The target was a Roadblock/LAMTOR2 domain-containing protein from a Candidatus Bathyarchaeota archaeon. The site was a mostly helical surface on which nonpolar side chains lay among charged and polar ones.

Target sequence: MGDPVEEKVKRVLKTLDLAGITIHIYVERFENAYLVLISEDGVRLGTLVCSIRLREGLTRSTTLLGWKSEIQARMLAEKISHETGLITLLSVNLDEERLQKNLQGIVETLIRCLEEVKG

Starting sequence of the 80-residue minibinder: NLSGNISKEEFMRELFEVVKLYFLEYGAALGFSAEEVIKKMAKKSPLFQKLKKLAEKNPELKKEFESVMSQSIEIFNMFN

A model of the two together, with the target as the first chain:
């Protein structure tokens, strides 16, 4: 017998440990969206952006709050929406220099998080 | 037109928009490599050409330009 629609919300938290600081990467999957938090020293909101793929080849984003690391936040969010077709709500609480220095590790960890919550 | 009075914030914002257009909208849709996207952007975008020229004259803007380009390539190659 068929079941009612099963809830599809999944979430994961991973860490990148650095000398003196810890970067947290939290990803939660909703049916139509990702929530992504990238922060140091706890799971905290910072600069907040939202992106959506309007059609193949056209992704748009806007900054909802904050200014630090805005460019990288918008590019990350748009890349996720571009590749997945889902709305992406993404927050970075990490300054531009630390984000730049750790971008490869952050991206690798974020990919693992996205794979874990995809289903 | 960009002027000699562009703030760092305005420079970054304009650079982000042209980089986003070429890497995310053209590159991914057309299957270009990051190198091909950069070549097309440098050849076809008057805005990118102006921003690059400004970066060549101002060390602080050059630092930001190189940082944006490096990070854009890394993000463009995400999922590959």
């Amino acid at each position: 017998m068929g079941d009612p629609v099963e809830e599809k919300v999944k979430r994961v938290l991973k860490t990148l440990d650095l000398a003196g600081i810890t970067i947290h990467i939290y990803v939660e999957r909703f049916e139509n969206a990702y929530l992504v938090l990238i922060s140091e020293d706890g799971v905290r909101l910072g600069t907040l952006v939202c992106s959506i793929r309007l059609r193949e080849g056209l992704t748009r984003s806007t900054t909802l709050l904050g200014w630090k690391s805005e460019i990288q936040a918008r590019m990350l969010a748009e890349k996720i929406s571009h590749e997945t077709g889902l709305i992406t709500l993404l927050s970075v609480n990490l300054d531009e220099e630390r984000l730049q220095k750790n971008l490869q590790g952050i991206v690798e960890t974020l990919i693992r998080c996205l794979e874990e919550v995809k289903g | 037109n960009l002027s000699g009075n562009i703030s760092k914030e305005e420079f970054m914002r304009e650079l982000f928009e042209v980089v986003k257009l070429y890497f995310l909208e053209y590159g991914a849709a057309l299957g270009f490599s990051a190198e091909e996207v950069i070549k097309k952007m440098a050849k076809k975008s008057p805005l990118f050409q102006k921003l690059k020229k400004l970066a060549e004259k101002n060390p602080e803007l050059k630092k930001e330009f190189e940082s944006v380009m490096s990070q854009s390539i890394e993000i463009f190659n995400m999922f590959n």

All structures, and the effect of every mutation on binding, were computed predictions rather than measurements. Each variant carried a single mutation in the binder and was compared with the design it was made from, the current lead, which was initially the starting sequence.

The binder with Phe79→Leu was predicted to be a weaker hit than the current lead. Phe79, in the binder's C-terminal loop, had rested against target Lys79, Ile80, Glu83 and Leu114. With leucine, the binder could not be placed reliably, which suggested that a smaller aliphatic side chain could not cover this patch as the aromatic ring had.

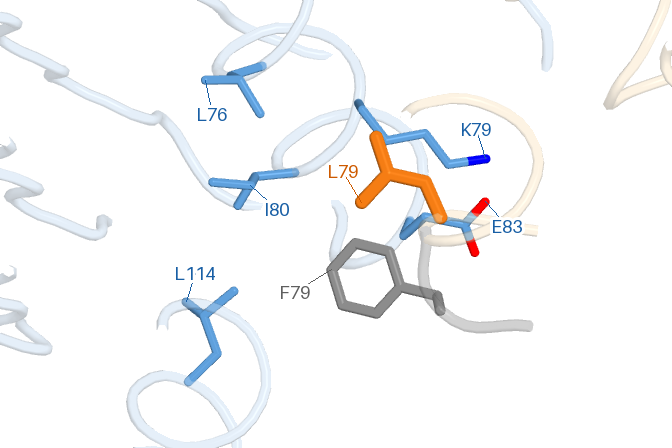
Phe79→Leu laid onto the earlier design's pose, with the old side chain in gray, the new one in orange, and target residues including Lys79, Ile80, Glu83 and Leu114 in blue. Only one of the repeated predictions is pictured each time, with dashes for its possible hydrogen bonds; only those that persist from model to model count as bonds in the text.

Phe16→Tyr left predicted binding neither tighter nor looser, and the lead was unchanged. In binder helix 1, the phenylalanine had contacted target Ile71 and Met75. Tyrosine kept Ile71 but exchanged the Met75 contact for a hydrogen bond to target Gln72, so the polar gain may have balanced the lost packing.

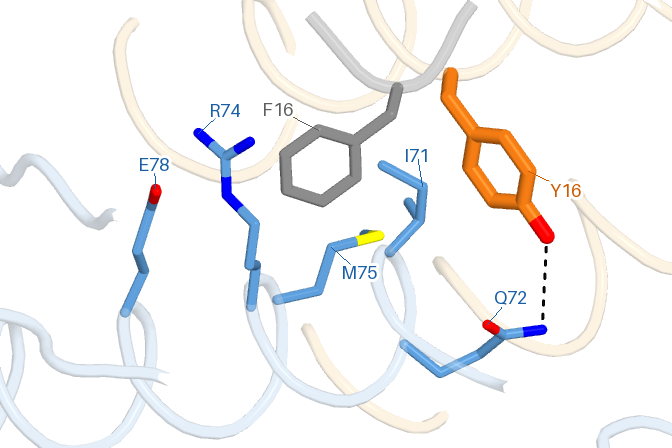
Phe16→Tyr beside target Ile71, Gln72 and Met75.

With Met78→Trp, binding was expected to be compromised. The methionine, in the binder's C-terminal loop, had lain among target Lys79, Ile80, Val107, Leu110 and Ile111, whereas the variant had no dependable binding pose. A bulky, rigid indole probably fitted this largely nonpolar pocket less readily than a flexible chain.

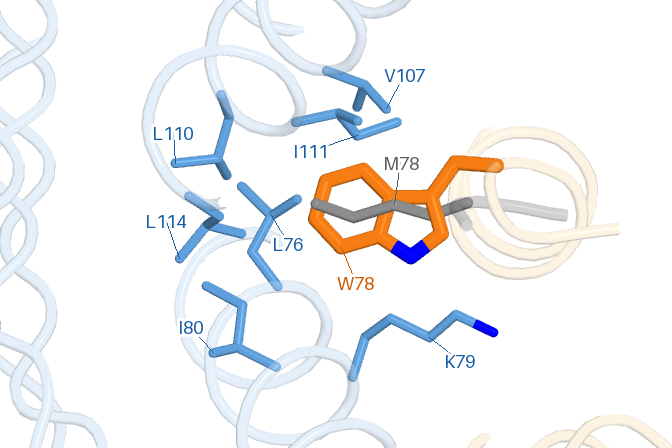
Met78→Trp among target Lys79, Ile80, Val107, Leu110 and Ile111.

The computed effect of Glu25→Leu was strongly unfavorable. Glu25, in binder helix 1, had formed a salt bridge with target Arg60. Leucine could offer no such pairing, and the binder's placement became uncertain, consistent with the negative charge having helped to position the helix.

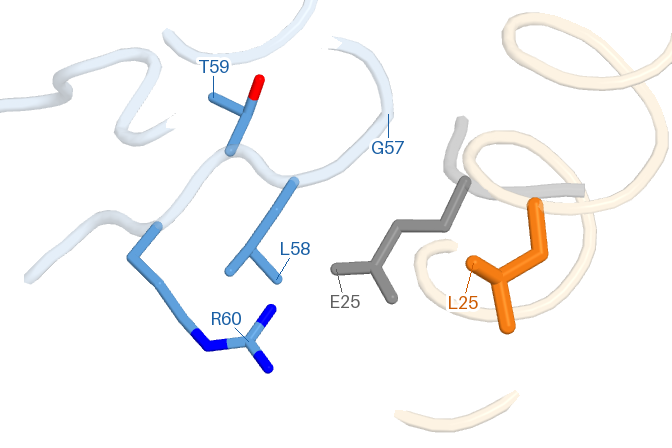
Glu25→Leu laid onto the earlier design's pose, near target Thr59 and Arg60.

The variant carrying Ala28→Tyr was modelled as a far stronger hit and became the current lead. The alanine, in binder helix 1, had only grazed target His82, whereas tyrosine reached Glu78, Lys79 and His82. Its ring apparently filled unused space against the carbon-rich parts of these polar side chains. Elsewhere, binder Lys20 gained contact with target Arg74, and binder Ile75 lost contact with target Lys79.

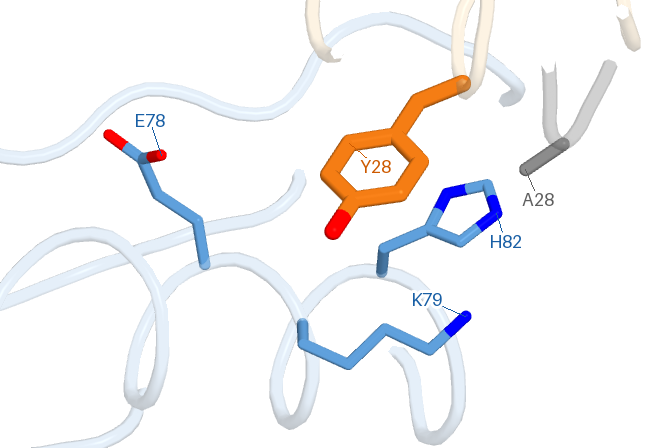
Ala28→Tyr with target Glu78, Lys79 and His82.

Ile75→Val produced a much looser predicted binder than the new lead. Ile75, in binder helix 4, had nestled against target Met75, Leu76 and Leu103, and no reliable pose emerged with valine. Because the mutation preserved branching and hydrophobicity while removing only one carbon, this nonpolar patch seemed to require the full reach of isoleucine.

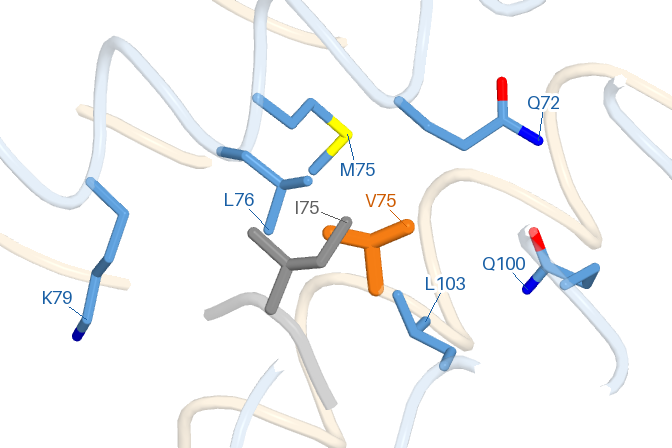
Ile75→Val facing target Met75, Leu76 and Leu103.

Introducing Gln71→Lys was expected to compromise binding severely. The glutamine, also in binder helix 4, had lain against target Gln100 and Leu103. A positive charge may have been costly to accommodate beside these uncharged residues, although the variant's complex was too uncertain to show this.

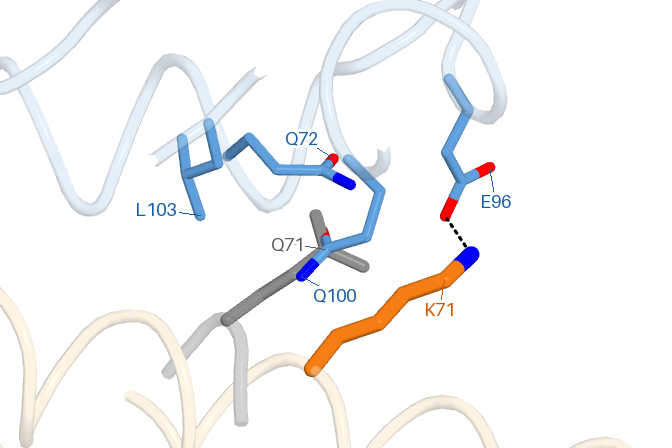
Gln71→Lys near target Gln72, Glu96, Gln100 and Leu103.

Glu74→Leu had a favorable predicted effect and was carried forward alongside Tyr28. From binder helix 4, the glutamate had touched target Leu103 and Gln104. Leucine retained both and added Val107. The likely benefit was that a nonpolar side chain now met the target's leucine and valine, which had offered nothing to pair with a carboxylate.

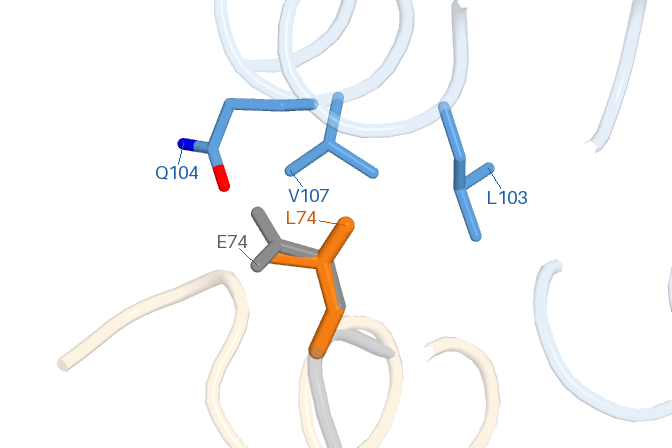
Glu74→Leu beside target Leu103, Gln104 and Val107.

The binder with Ile75→Phe was computed to be a far weaker hit than the current lead. Isoleucine had fitted against target Met75, Leu76 and Leu103, but phenylalanine left the binder without a well-defined placement. The ring was probably too large or too flat. Taken with the valine result, this suggested that shape mattered here as well as hydrophobicity.

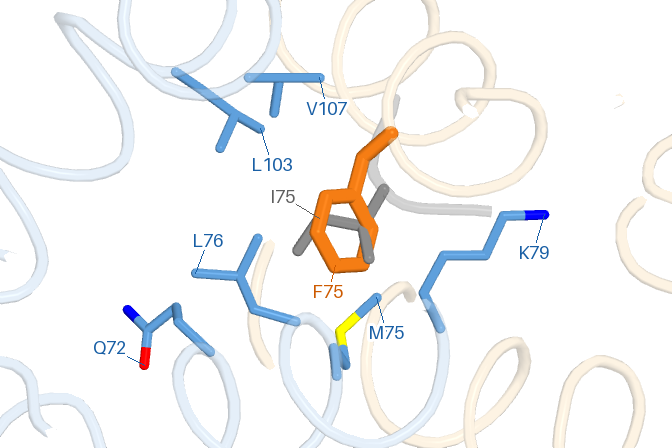
Ile75→Phe among target Met75, Leu76, Leu103 and Val107.

Phe16→Gly made the binder much looser in the predictions. In the current lead, the ring had covered target Ile71, Gln72 and Met75, while glycine scarcely reached Ile71. Binder Arg13 and Glu17 also lost touch with Ile71, and new contacts from binder Phe23, Ser72 and Ile75 did not compensate. Since tyrosine had been tolerated, loss of the ring was a plausible cause, though glycine may also have destabilized helix 1.

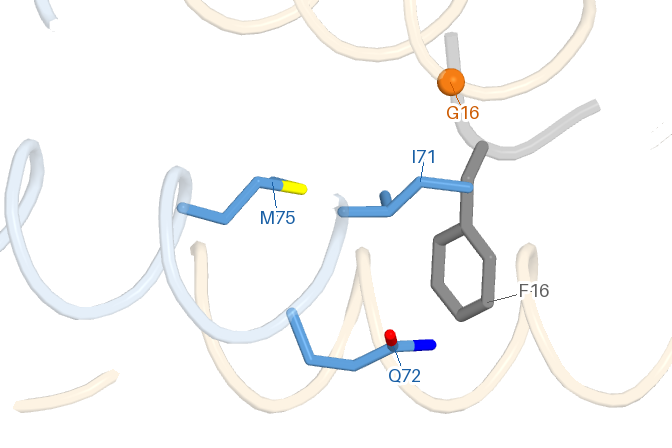
Phe16→Gly with target Ile71, Gln72 and Met75.

With Leu24→Glu, binding was expected to be essentially untouched, and the mutation was not kept. Both side chains leaned on target Glu78 from binder helix 1, although glutamate brought two negative charges close together. Binder Lys20 and Tyr28 also ceased to pack against Glu78. The contacts did not explain why these changes carried so little cost.

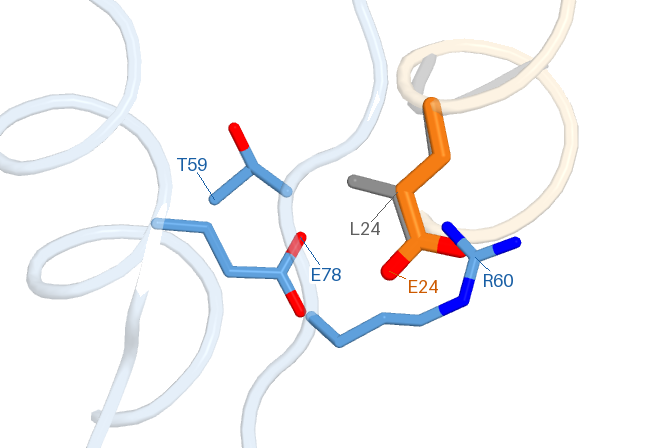
Leu24→Glu near target Thr59, Arg60 and Glu78.

The modelled effect of Gln71→Met was strongly unfavorable. Methionine kept the glutamine's contacts with target Gln100 and Leu103 and added Gln72, so local packing did not account for the result. Farther away, binder Arg13 and Glu17 lost target Ile71, and binder Lys20 no longer packed against target Arg74, while the gains included a salt bridge from Glu17 to Arg74. The poor showing of both lysine and methionine suggested a preference for glutamine's neutral, polar amide.

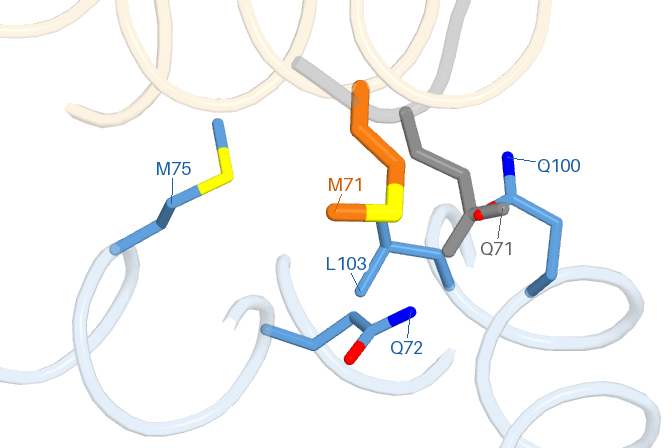
Gln71→Met beside target Gln72, Met75, Gln100 and Leu103.

The variant carrying Lys20→Val was predicted to be a far weaker hit. From binder helix 1, lysine had stretched across target Ile71, Arg74, Met75 and Glu78, forming a salt bridge with Glu78. Valine reached only Met75, and binder Arg13 and Tyr28 lost contact with target Ile71 and Glu78, respectively. The loss of length and the loss of charge may both have contributed.

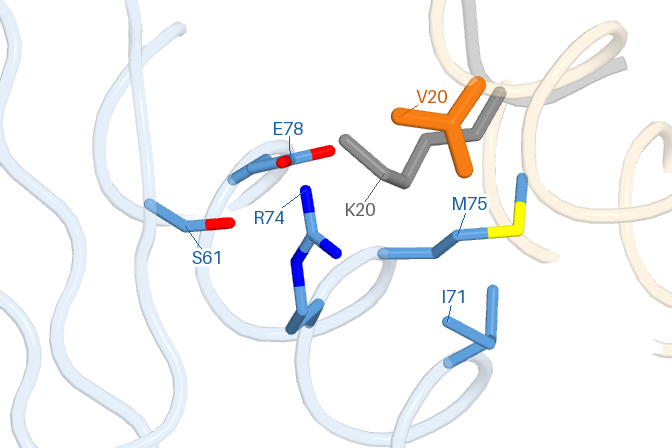
Lys20→Val facing target Ile71, Arg74, Met75 and Glu78.

Lys20→Arg gave a tighter predicted binder and joined Tyr28 and Leu74 in the current lead. Arginine touched the same target residues as lysine, kept the Glu78 salt bridge and remained near the like charge of Arg74. Binder Phe23 gained contact with target Met75 as Phe16 lost it, and binder Glu17 lost target Ile71. The broader guanidinium group may have paired or packed better, but the contacts alone did not establish why.

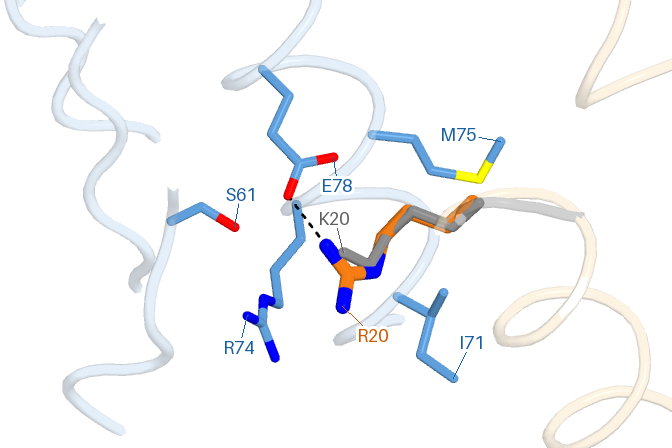
Lys20→Arg facing target Ile71, Arg74, Met75 and Glu78.

Introducing Ala29→Ser was expected to leave binding much as it was, and alanine was retained. Either residue in this part of binder helix 1 only brushed Gly57 in a target loop, so the added hydroxyl apparently found no useful partner.

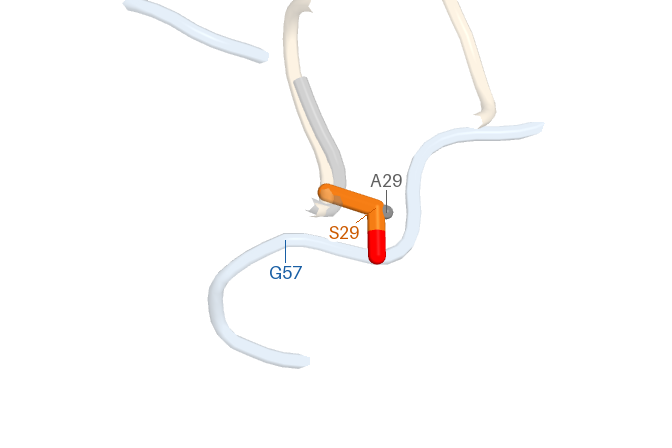
Ala29→Ser near target Gly57.

Tyr28→Val had an unfavorable computed effect. Valine kept the contact with target His82 but gave up Glu78 and Lys79. Binder Arg13 and Phe23 also lost their contacts, although binder Met78 gained target Leu76. Like the original alanine, valine seemed too short to span the surface covered by tyrosine.

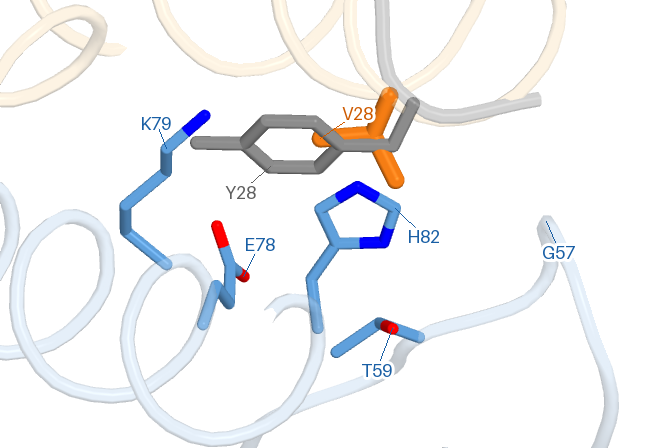
Tyr28→Val with target Glu78, Lys79 and His82.

The binder with Glu14→Gln was modelled as a hit comparable to the current lead and did not replace it. Neither residue at this position in binder helix 1 made a persistent contact with the target, which probably explained why removing the charge mattered little.

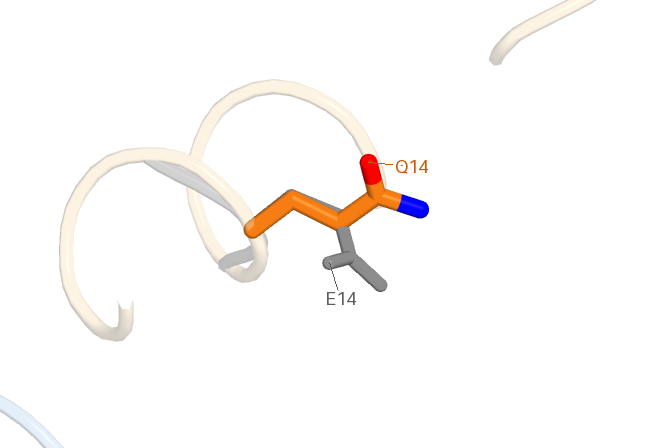
Glu14→Gln, with no target residue close enough to be drawn.

Phe23→Ala made predicted binding neither tighter nor looser and was not adopted. The phenylalanine, in binder helix 1, had touched target Met75, whereas alanine made no lasting contact. Binder Met78 gained target Leu76, and binder Tyr28 lost target Glu78. The ring at position 23 therefore appeared dispensable despite lying at the interface.

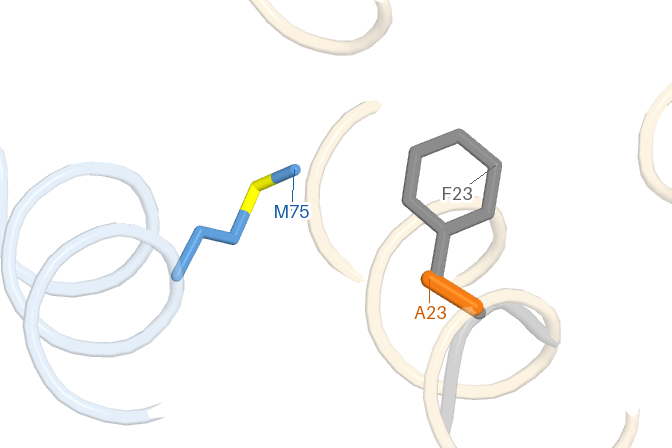
Phe23→Ala beside target Met75.

With Met78→Leu, binding was expected to be largely unaffected, and methionine stayed in the lead. Leucine preserved contacts with target Lys79, Val107 and Leu110 and traded Ile111 for Ile80. Binder Phe79 gained target Thr84, while binder Leu74 lost Val107. The pocket seemed to accept a nonpolar side chain of similar volume, in contrast to the larger tryptophan.

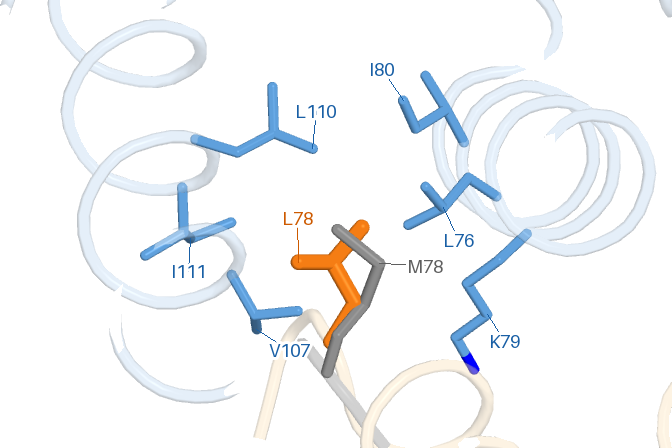
Met78→Leu among target Lys79, Ile80, Val107, Leu110 and Ile111.

The best design overall combined Ala28→Tyr, Glu74→Leu and Lys20→Arg. It was predicted to bind far better than the starting design, and its interface was modelled with confidence.

Final sequence: NLSGNISKEEFMRELFEVVRLYFLEYGYALGFSAEEVIKKMAKKSPLFQKLKKLAEKNPELKKEFESVMSQSILIFNMFN

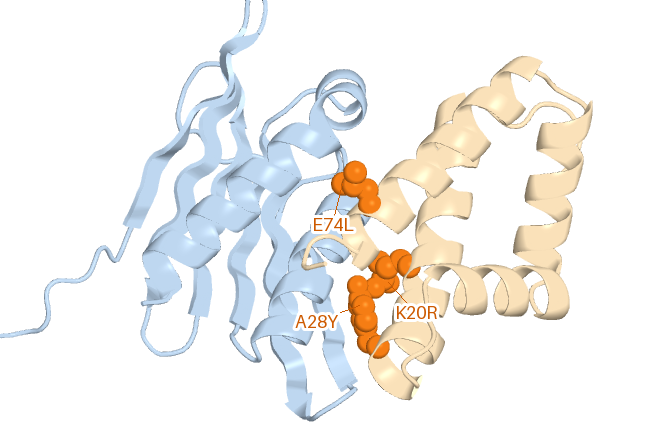
The whole final complex, with the target in pale blue, the binder in pale orange, and the side chains that differ from the start as orange spheres.

Taken together, the predictions favored a binder that engaged this target through helix 1, helix 4 and the C-terminal loop. In helix 1, they favored an aromatic ring at position 16 against target Ile71, a long cation at 20 (arginine over lysine) paired with target Glu78, and tyrosine at 28 across target Glu78, Lys79 and His82. Glutamate was strongly preferred to leucine at 25, although its initial salt bridge to target Arg60 was not among the final contacts. In helix 4, the preferred residues were glutamine at 71, leucine at 74 and isoleucine at 75, all gathered around target Leu103. The loop did best with methionine or leucine at 78 against target Val107 and Leu110, and phenylalanine at 79 against target Ile80 and Leu114.

Binder positions 14, 23, 24 and 29 each tolerated the one substitution tried. The changes to avoid, according to the predictions, were shrinking the side chains at 16, 20, 28 or 79, replacing the acid at 25 or the amide at 71, placing a bulky ring at 78, and making the isoleucine at 75 either smaller or larger.